# Designing an antibody Fv against RimP

The target is ribosome maturation factor RimP from Vulcanisaeta.

Target sequence (residues written without a prefix): MKSSLIQRELKALVDGVLKSLEVKSLRYTRVSVRDSKQGLEVSIKIYLESPIRFNSISEVIKVLTSKYGIAPSDIMIYAPHTRAIKLLFTLKR

Starting Fv (heavy chain H: and light chain L:, each numbered sequentially): VH: QVQLVQSGAEVKKPGSSVKVSCKASGGTSDNYVIHWVRQAPGQGLEWMGGIYSLNGRIDYNQRFKGRVTITADESTSTAYMELSSLRSEDTAVYYCARSDLSGDSPLAMDYWGQGTLVTVSS VL: DIVMTQTPLSLSVTPGQPASISCRSSQSLVDDDGRNFLHWYLQKPGQSPQLLIYFASNRASGVPDRFSGSGSGTDFTLKISRVEAEDVGVYYCMQTFQTPTTFGQGTKLEIK

Predicted structure:
């Protein structure tokens, strides 16, 4: 799988979900994909000006798990600073 | 290539309002911000606010929030900035600028309009 | 608001000589991924601003390699290795780390 194609696809998918939910706190998203021995390591960073509702995050996760066949338990989430949320997971070969 | 074309220069009286337009053409991104930046004669640049294409979010510089209104018309690819209760201190060149949120430099303004001079005098 | 402070506010440079412009922010502009949300613009006489450097050190498309940016956190520098006549104008740093986006006061570059 080409990492640059996956990166563009992921960004479009995430941006599309957040647009359809009208997430007003959203500044923008940044997707990074890195090739590793375990597969493609994905980092999705969601930049915010204000709090985001949990169901917005859950909808993003639903779409990711459906599209790429990953389990929700394989997705890590944290706030690296007060204005962002990160989603981290690996797409196995 | 992206081009931003702004409406022409205006002369206004104190207490009135001005509405500056910014028409975008070209480009392939549908995920961008149109920013408004002003520059008083001989002065630096001051960010006024921006409107996000994807979700319609508008960020205002709080210095202007009570007087500035930013809007957009997607059907004409045109953004607008209206500044009300004009004072002589509002005499400036008003720029629109675009940042491509899908590119390598999100929020950095890589395309600028030609500027619109607004002169406020009695 | 994040205050951006440029030094010097004005400089006059002999053609072919280097120039250096400093920008300091009132708070850190680096995020957890190591990106510095600091950008440099040039406004040539009678023109709109144009992007030179994004994320502290990346040259925008079409910008000559005599321009370079460096720094991290709160202290940033724009360097011109050999100044040319076309480089005259006012240079601005700008942060996009948080709203409102803010600019430095500007540095006017003139040729001696």
């Amino acid at each position: 799988m080409k990492s640059s194609l996956i990166q563009r696809e992921l960004k479009a998918l995430v941006d599309g979900v957040l647009k359809s939910l009208e997430v007003k706190s959203l500044r923008y998203t940044r997707v990074s994909v890195r090739d590793s021995k375990q597969g493609l390591e994905v980092s999705i960073k969601i930049y915010l000006e204000s709090p985001i509702r949990f169901n917005s995050i859950s909808e993003v996760i639903k779409v990711l798990t459906s599209k790429y066949g990953i389990a929700p338990s394989d997705i890590m989430i944290y706030a690296p600073h007060t204005r962002a949320i990160k989603l981290l997971f690996t797409l196995k070969r | 290539q992206v081009q931003l074309v702004q409406s022409g220069a205006e002369v206004k009286k104190p207490g009135s309002s001005v509405k500056v337009s910014c028409k975008a053409s070209g480009g392939t991104s549908d995920n961008y911000v149109i920013h408004w930046v002003r520059q008083a004669p001989g002065q630096g640049l001051e960010w006024m606010g921006g409107i996000y294409s994807l979700n319609g979010r508008i960020d205002y510089n709080q210095r202007f929030k009570g007087r500035v209104t930013i809007t957009a018309d997607e059907s004409t690819s045109t953004a607008y900035m209206e500044l009300s209760s004009l004072r002589s201190e509002d005499t400036a060149v008003y720029y629109c600028a675009r940042s491509d949120l899908s590119g390598d430099s999100p929020l950095a303004m890589d395309y600028w309009g030609q500027g619109t001079l607004v002169t406020v005098s009695s | 608001d994040i205050v951006m402070t440029q030094t010097p506010l004005s400089l006059s440079v002999t053609p072919g000589q280097p120039a250096s412009i400093s920008c300091r922010s009132s708070q850190s502009l680096v995020d957890d991924d190591g990106r510095n949300f600091l950008h440099w613009y040039l406004q040539k006489p009678g023109q709109s601003p144009q992007l030179l450097i994004y994320f502290a050190s990346n040259r925008a498309s079409g910008v000559p390699d005599r321009f370079s940016g460096s720094g991290s956190g709160t202290d940033f520098t724009l360097k011109i290795s050999r100044v040319e006549a076309e480089d005259v104008g006012v240079y601005y740093c700008m942060q996009t780390f948080q709203t409102p986006t803010t600019f430095g006061q500007g540095t006017k570059l003139e040729i001696k």

All structures and binding outcomes here come from computed models of the complex, and none has been measured.

## Round 1

Where does H:N31→T, in CDR-H1, stand relative to the starting design in binding the target?

It is predicted to be level. The asparagine hydrogen-bonds to D15 on a target helix, whereas threonine only grazes K11 and D15. That bond seems dispensable here, and the starting design remains the running best.

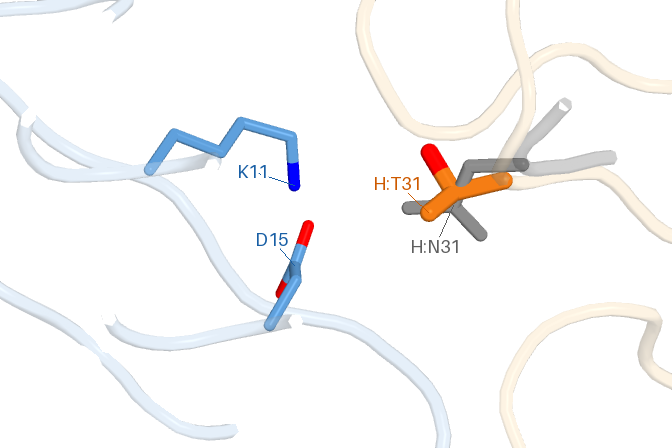
H:N31→T beside K11 and D15, with the old side chain gray, the new one orange and target residues blue. Only one of the repeated predictions is pictured each time, with dashes for its possible hydrogen bonds; the text goes by what most predictions agree on, which may be fewer bonds.

## Round 2

What happens to binding if we combine H:Y52→W and H:R57→H in CDR-H2 with L:F37→Y in CDR-L1?

Predicted binding gets weaker, so the set is dropped. Beforehand, H:Y52 rests against R27, L:F37 lies against Y47, and H:R57 touches E49 while hydrogen-bonding to the K24 backbone. The variant cannot be placed reliably on the target, leaving its contacts unknown and no single mutation to blame.

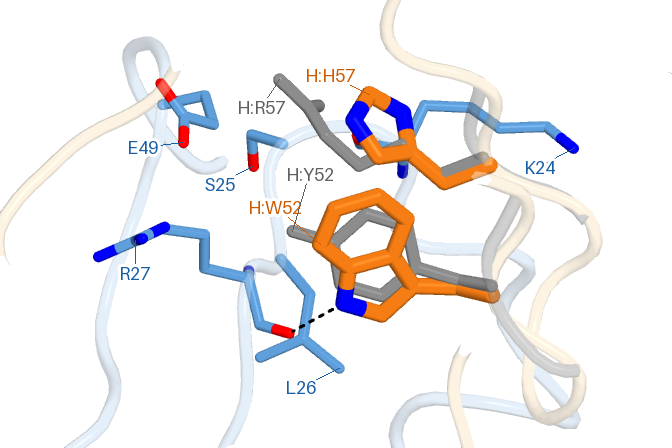
H:R57→H and H:Y52→W near target K24, S25, L26, R27 and E49.

## Round 3

Is this binder improved by H:P106→F and H:L107→M in CDR-H3, together with L:D33→Q in CDR-L1?

It appears not: modelled binding worsens sharply, and none is kept. The original H:P106 and H:L107 sit against Y28, while L:D33 forms salt bridges with K45 and K86. No dependable model of the new complex emerges. Losing the negative charge or disturbing the fit around Y28 could each be responsible.

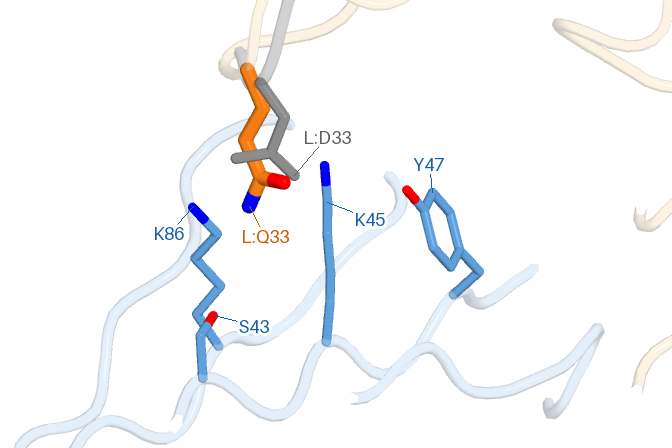
L:D33→Q, overlaid on the earlier design's pose, with target S43, K45, Y47 and K86.

## Round 4

Which bin does L:D31→N, in CDR-L1, belong in: stronger binder, weaker binder or no change?

Weaker binder, by a wide predicted margin. The aspartate makes a salt bridge with K45 and a hydrogen bond to Y47, and with asparagine the Fv's placement becomes uncertain. Asparagine is nearly the same size but neutral, which suggests that the charge matters. L:D31 stays.

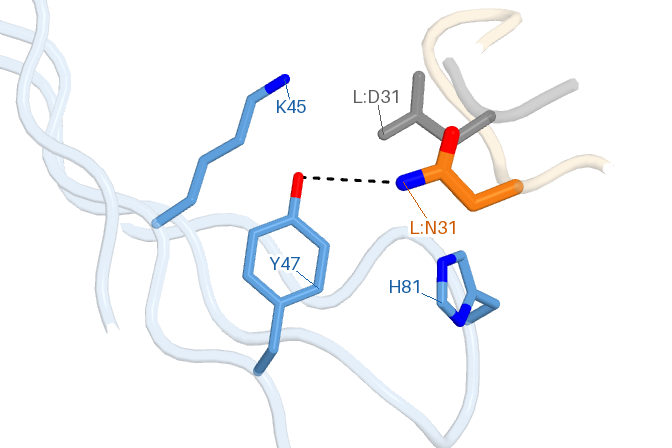
L:D31→N with target K45, Y47 and H81.

## Round 5

Would H:L54→R, in CDR-H2, be a step backward for this binder?

Yes, computed binding worsens, so leucine is retained. It lies against D15 and K19 on the target helix, while the arginine variant has no well-defined binding position. Arginine could in principle pair with D15, but repulsion from K19 or the loss of leucine's compact nonpolar surface may outweigh that.

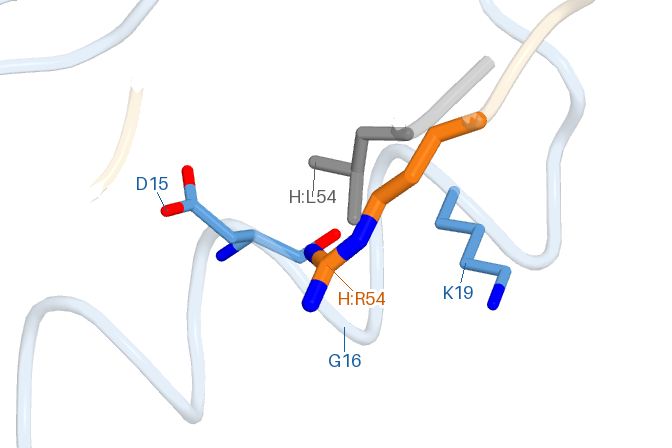
H:L54→R beside target D15, G16 and K19.

## Round 6

Where does L:R35→Y, in CDR-L1, stand relative to the running best?

The two are level in the prediction, and the mutation is not adopted. The binder's arginine presses against R30, bringing two positive charges together. Tyrosine keeps the contact, removes the repulsion and adds a hydrogen bond to R30. These contacts look more favorable, so they do not explain the lack of gain.

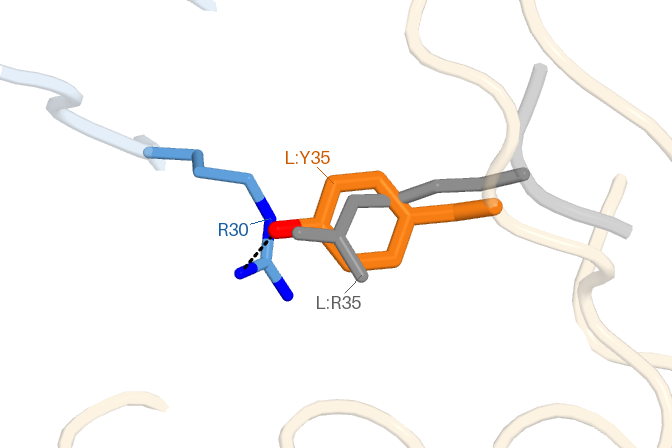
L:R35→Y next to target R30.

## Round 7

What happens to binding if we go with H:R57→Y alone?

It is expected to get weaker, and the running best is unchanged. This CDR-H2 arginine donates a hydrogen bond to the K24 backbone and lies against the acidic E49. Tyrosine may fail to replace those interactions, though the variant's model is too uncertain to show what it does instead.

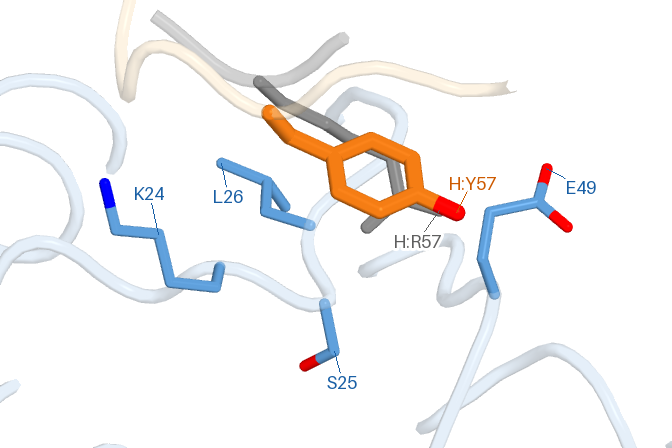
H:R57→Y among target K24, S25, L26 and E49.

## Round 8

Is this binder improved by H:S102→D, in CDR-H3?

It appears so: predicted binding improves, and this becomes the running best. Serine only brushes K11 on the target helix, but aspartate settles against it and forms a salt bridge. The new carboxylate also sits near the like-charged D15, so the attraction to lysine presumably outweighs that repulsion.

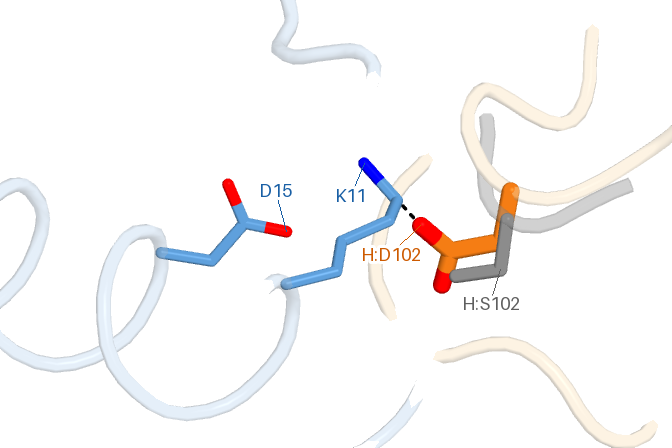
H:S102→D with target K11 and D15.

## Round 9

Does the combination of H:R57→F, H:P106→E and L:R35→Y give a stronger binder, a weaker binder or no change?

A stronger binder, according to the models, and all three are carried forward. H:F57 gives up the hydrogen bond to K24 and lies against R27 and E49. Where proline touched Y28, H:E106 makes a salt bridge with R30, and L:Y35 contacts R30 without the former charge repulsion.

Elsewhere, L:D31 gains a salt bridge with R30, and H:N55 a hydrogen bond to the L26 backbone. L:D31 and L:F37 lose their contacts with Y47, and the L:T96 backbone loses its bond to R27.

Better charge matching around R30 is a plausible explanation, but no mutation can claim the credit. L:R35→Y was neutral alone and tyrosine at H:57 was harmful, so an aromatic ring at H:57 is not necessarily a benefit.

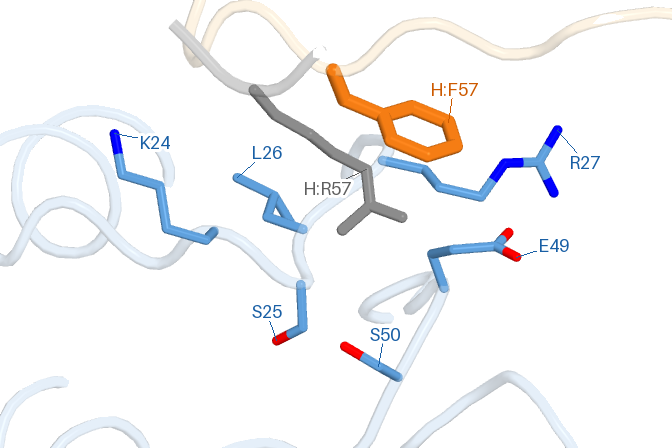
H:R57→F near target K24, S25, L26, R27, E49 and S50.

## Round 10

Would L:F55→Q, in CDR-L2, be a step backward?

No, the prediction is more like standing still, and phenylalanine stays. Both side chains only skim R30, which suggests a peripheral position. The salt bridge between L:D33 and K45 disappears at no evident cost.

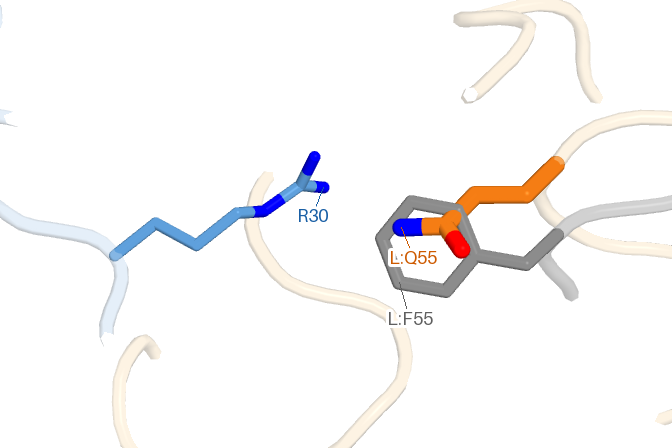
L:F55→Q beside target R30.

## Round 11

Where does L:D31→Q stand relative to the running best?

Far behind in predicted binding, so it is discarded. This CDR-L1 aspartate now pairs with both R30 and K45, and the glutamine variant yields no trustworthy binding geometry. Two neutral amides of different lengths have fared badly here, strengthening the inference that the site needs a negative charge.

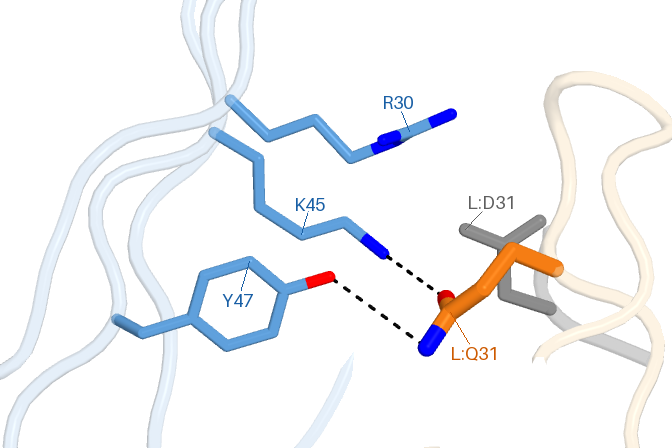
L:D31→Q with target R30, K45 and Y47.

## Round 12

What happens to binding if we go with L:T99→V, in CDR-L3?

It improves in the models, giving a new running best. By this stage threonine has only a glancing contact with R27, and valine, similar in shape but nonpolar, has no consistent target contact.

The shifts occur elsewhere: L:D33 gains a hydrogen bond to S43 and L:Y35 meets S32, while H:N31 loses its hydrogen bond to D15 and H:L54 no longer rests on that residue. The benefit may be indirect, and the contacts do not clearly account for it.

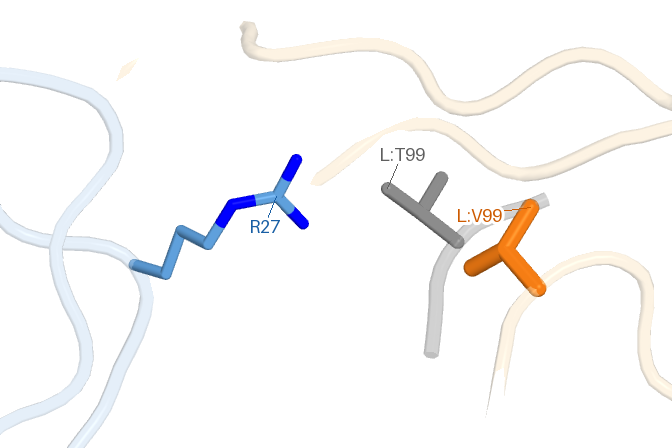
L:T99→V near target R27.

## Round 13

Is the current running best improved by H:N31→T?

It appears not: computed binding worsens, so asparagine stays. It now only grazes D15, while threonine grazes K11 and D15, and H:Y52 picks up a contact with Y28. These small differences do not explain the decline. The same mutation was neutral in round 1, so a result need not transfer between backgrounds.

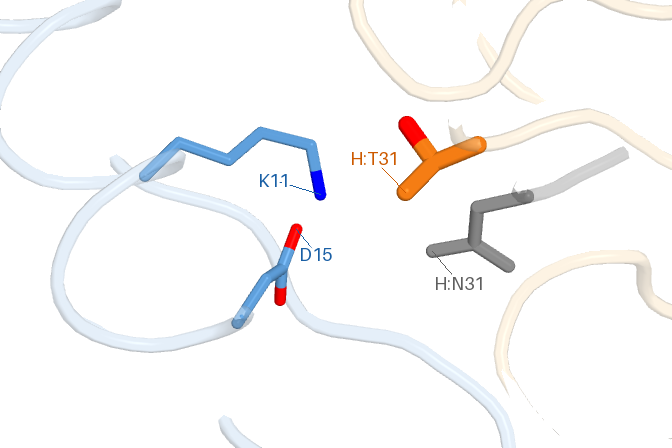
H:N31→T alongside target K11 and D15.

## Round 14

Into which bin does H:L101→D, in CDR-H3, fall: stronger binder, weaker binder or no change?

A much weaker binder is predicted, and the mutation is rejected. Leucine's side chain lies against Y28 while its backbone hydrogen-bonds to K11. The aspartate variant cannot be positioned with any certainty. A short, charged side chain is probably a poor partner for the aromatic ring, and burying it would mean stripping away its water.

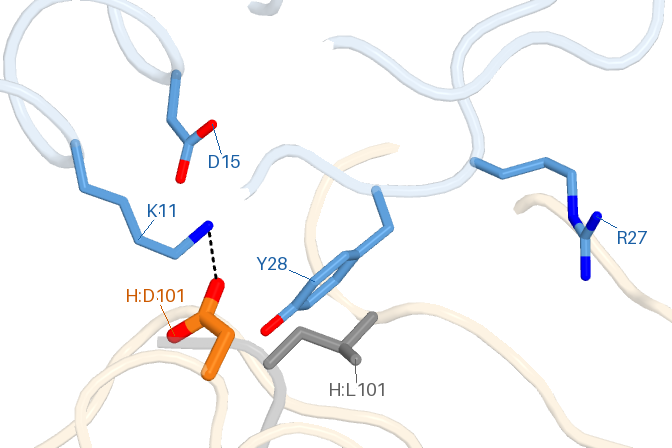
H:L101→D among target K11, D15, R27 and Y28.

## Round 15

Would H:F57→W and H:D59→Q in CDR-H2, plus L:Y35→E in CDR-L1, be a step backward?

Yes, a large one in predicted binding, and all three are left behind. H:W57 keeps phenylalanine's contact with E49 but not with R27. H:Q59 trades a salt bridge with R27 for contact and a hydrogen bond with E49. L:E35 gives up tyrosine's contact with S32 and forms a salt bridge with R30.

Hydrogen bonds also appear from H:E106 to Y28 and from L:D31 to Y47, while the one from L:D33 to S43 is lost. Loosening the hold on R27 may outweigh the new bonds, though the three mutations' effects cannot be separated.

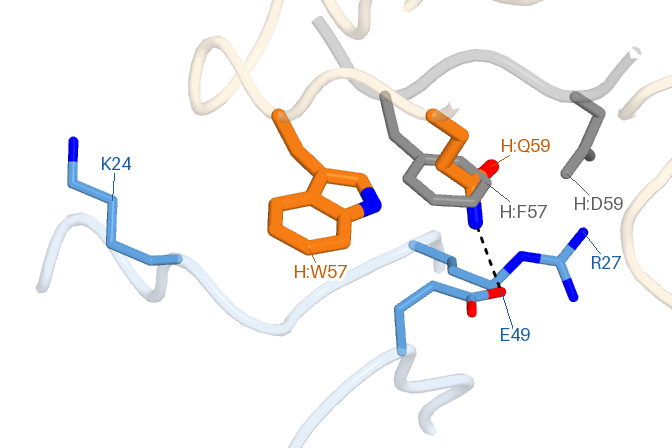
H:F57→W and H:D59→Q with target K24, R27 and E49.

## Round 16

Where does L:F37→A, in CDR-L1, stand relative to the running best?

Far ahead in predicted binding, and it is kept. Phenylalanine leans on R30, whereas alanine makes no lasting contact with the target. Over in CDR-H3, H:D104 now nestles against S3 and hydrogen-bonds to both its side chain and its backbone. Meanwhile L:D31 and L:D33 lose their salt bridges with K45, and L:D33 its bond to S43. Removing the bulky ring may let the Fv settle into a better overall fit.

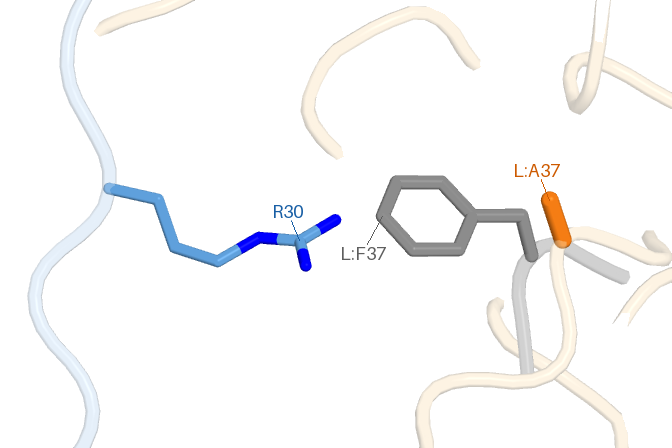
L:F37→A next to target R30.

## The best design and what the target favors

The design from round 16 is the best overall and is predicted to bind far better than the start. It carries H:R57→F, H:S102→D, H:P106→E, L:R35→Y, L:F37→A and L:T99→V.

Final sequence: VH: QVQLVQSGAEVKKPGSSVKVSCKASGGTSDNYVIHWVRQAPGQGLEWMGGIYSLNGFIDYNQRFKGRVTITADESTSTAYMELSSLRSEDTAVYYCARSDLDGDSELAMDYWGQGTLVTVSS VL: DIVMTQTPLSLSVTPGQPASISCRSSQSLVDDDGYNALHWYLQKPGQSPQLLIYFASNRASGVPDRFSGSGSGTDFTLKISRVEAEDVGVYYCMQTFQVPTTFGQGTKLEIK

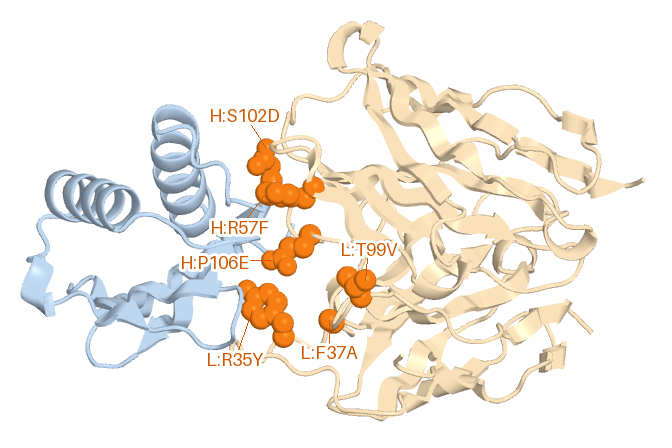
The whole final complex, with the target pale blue, the binder pale orange and side chains that differ from the start as orange spheres.

The predictions favor acidic side chains facing the target's basic strands. In the confidently modelled final complex, L:D31, L:D33 and H:E106 pair with R30, L:D32 with K45 and K86, L:D33 also with K86, and H:D59 with R27. On the helix, H:D30 pairs with K19. Aspartate is also favored at H:102, although its salt bridge with K11 does not persist in the final model.

Nonpolar and aromatic side chains supply much of the packing: H:L101 and H:L107 against Y28, H:L54 against K19 and L26, H:Y52 and H:F57 against R27, and L:Y35 against R30. Small polar side chains hold the target's loops, with H:N55 bonding to the backbone of V23, K24 and L26, and H:D104 to S3. The models also prefer alanine at L:37 and valine at L:99, though neither steadily touches the target.

The predictions argue most strongly against neutral amides at L:31 and aspartate at H:101. They also disfavor arginine at H:54, tyrosine at H:57 and, in the later background, threonine at H:31. Combinations that weaken the contacts with R27 deserve caution, even when they add bonds elsewhere.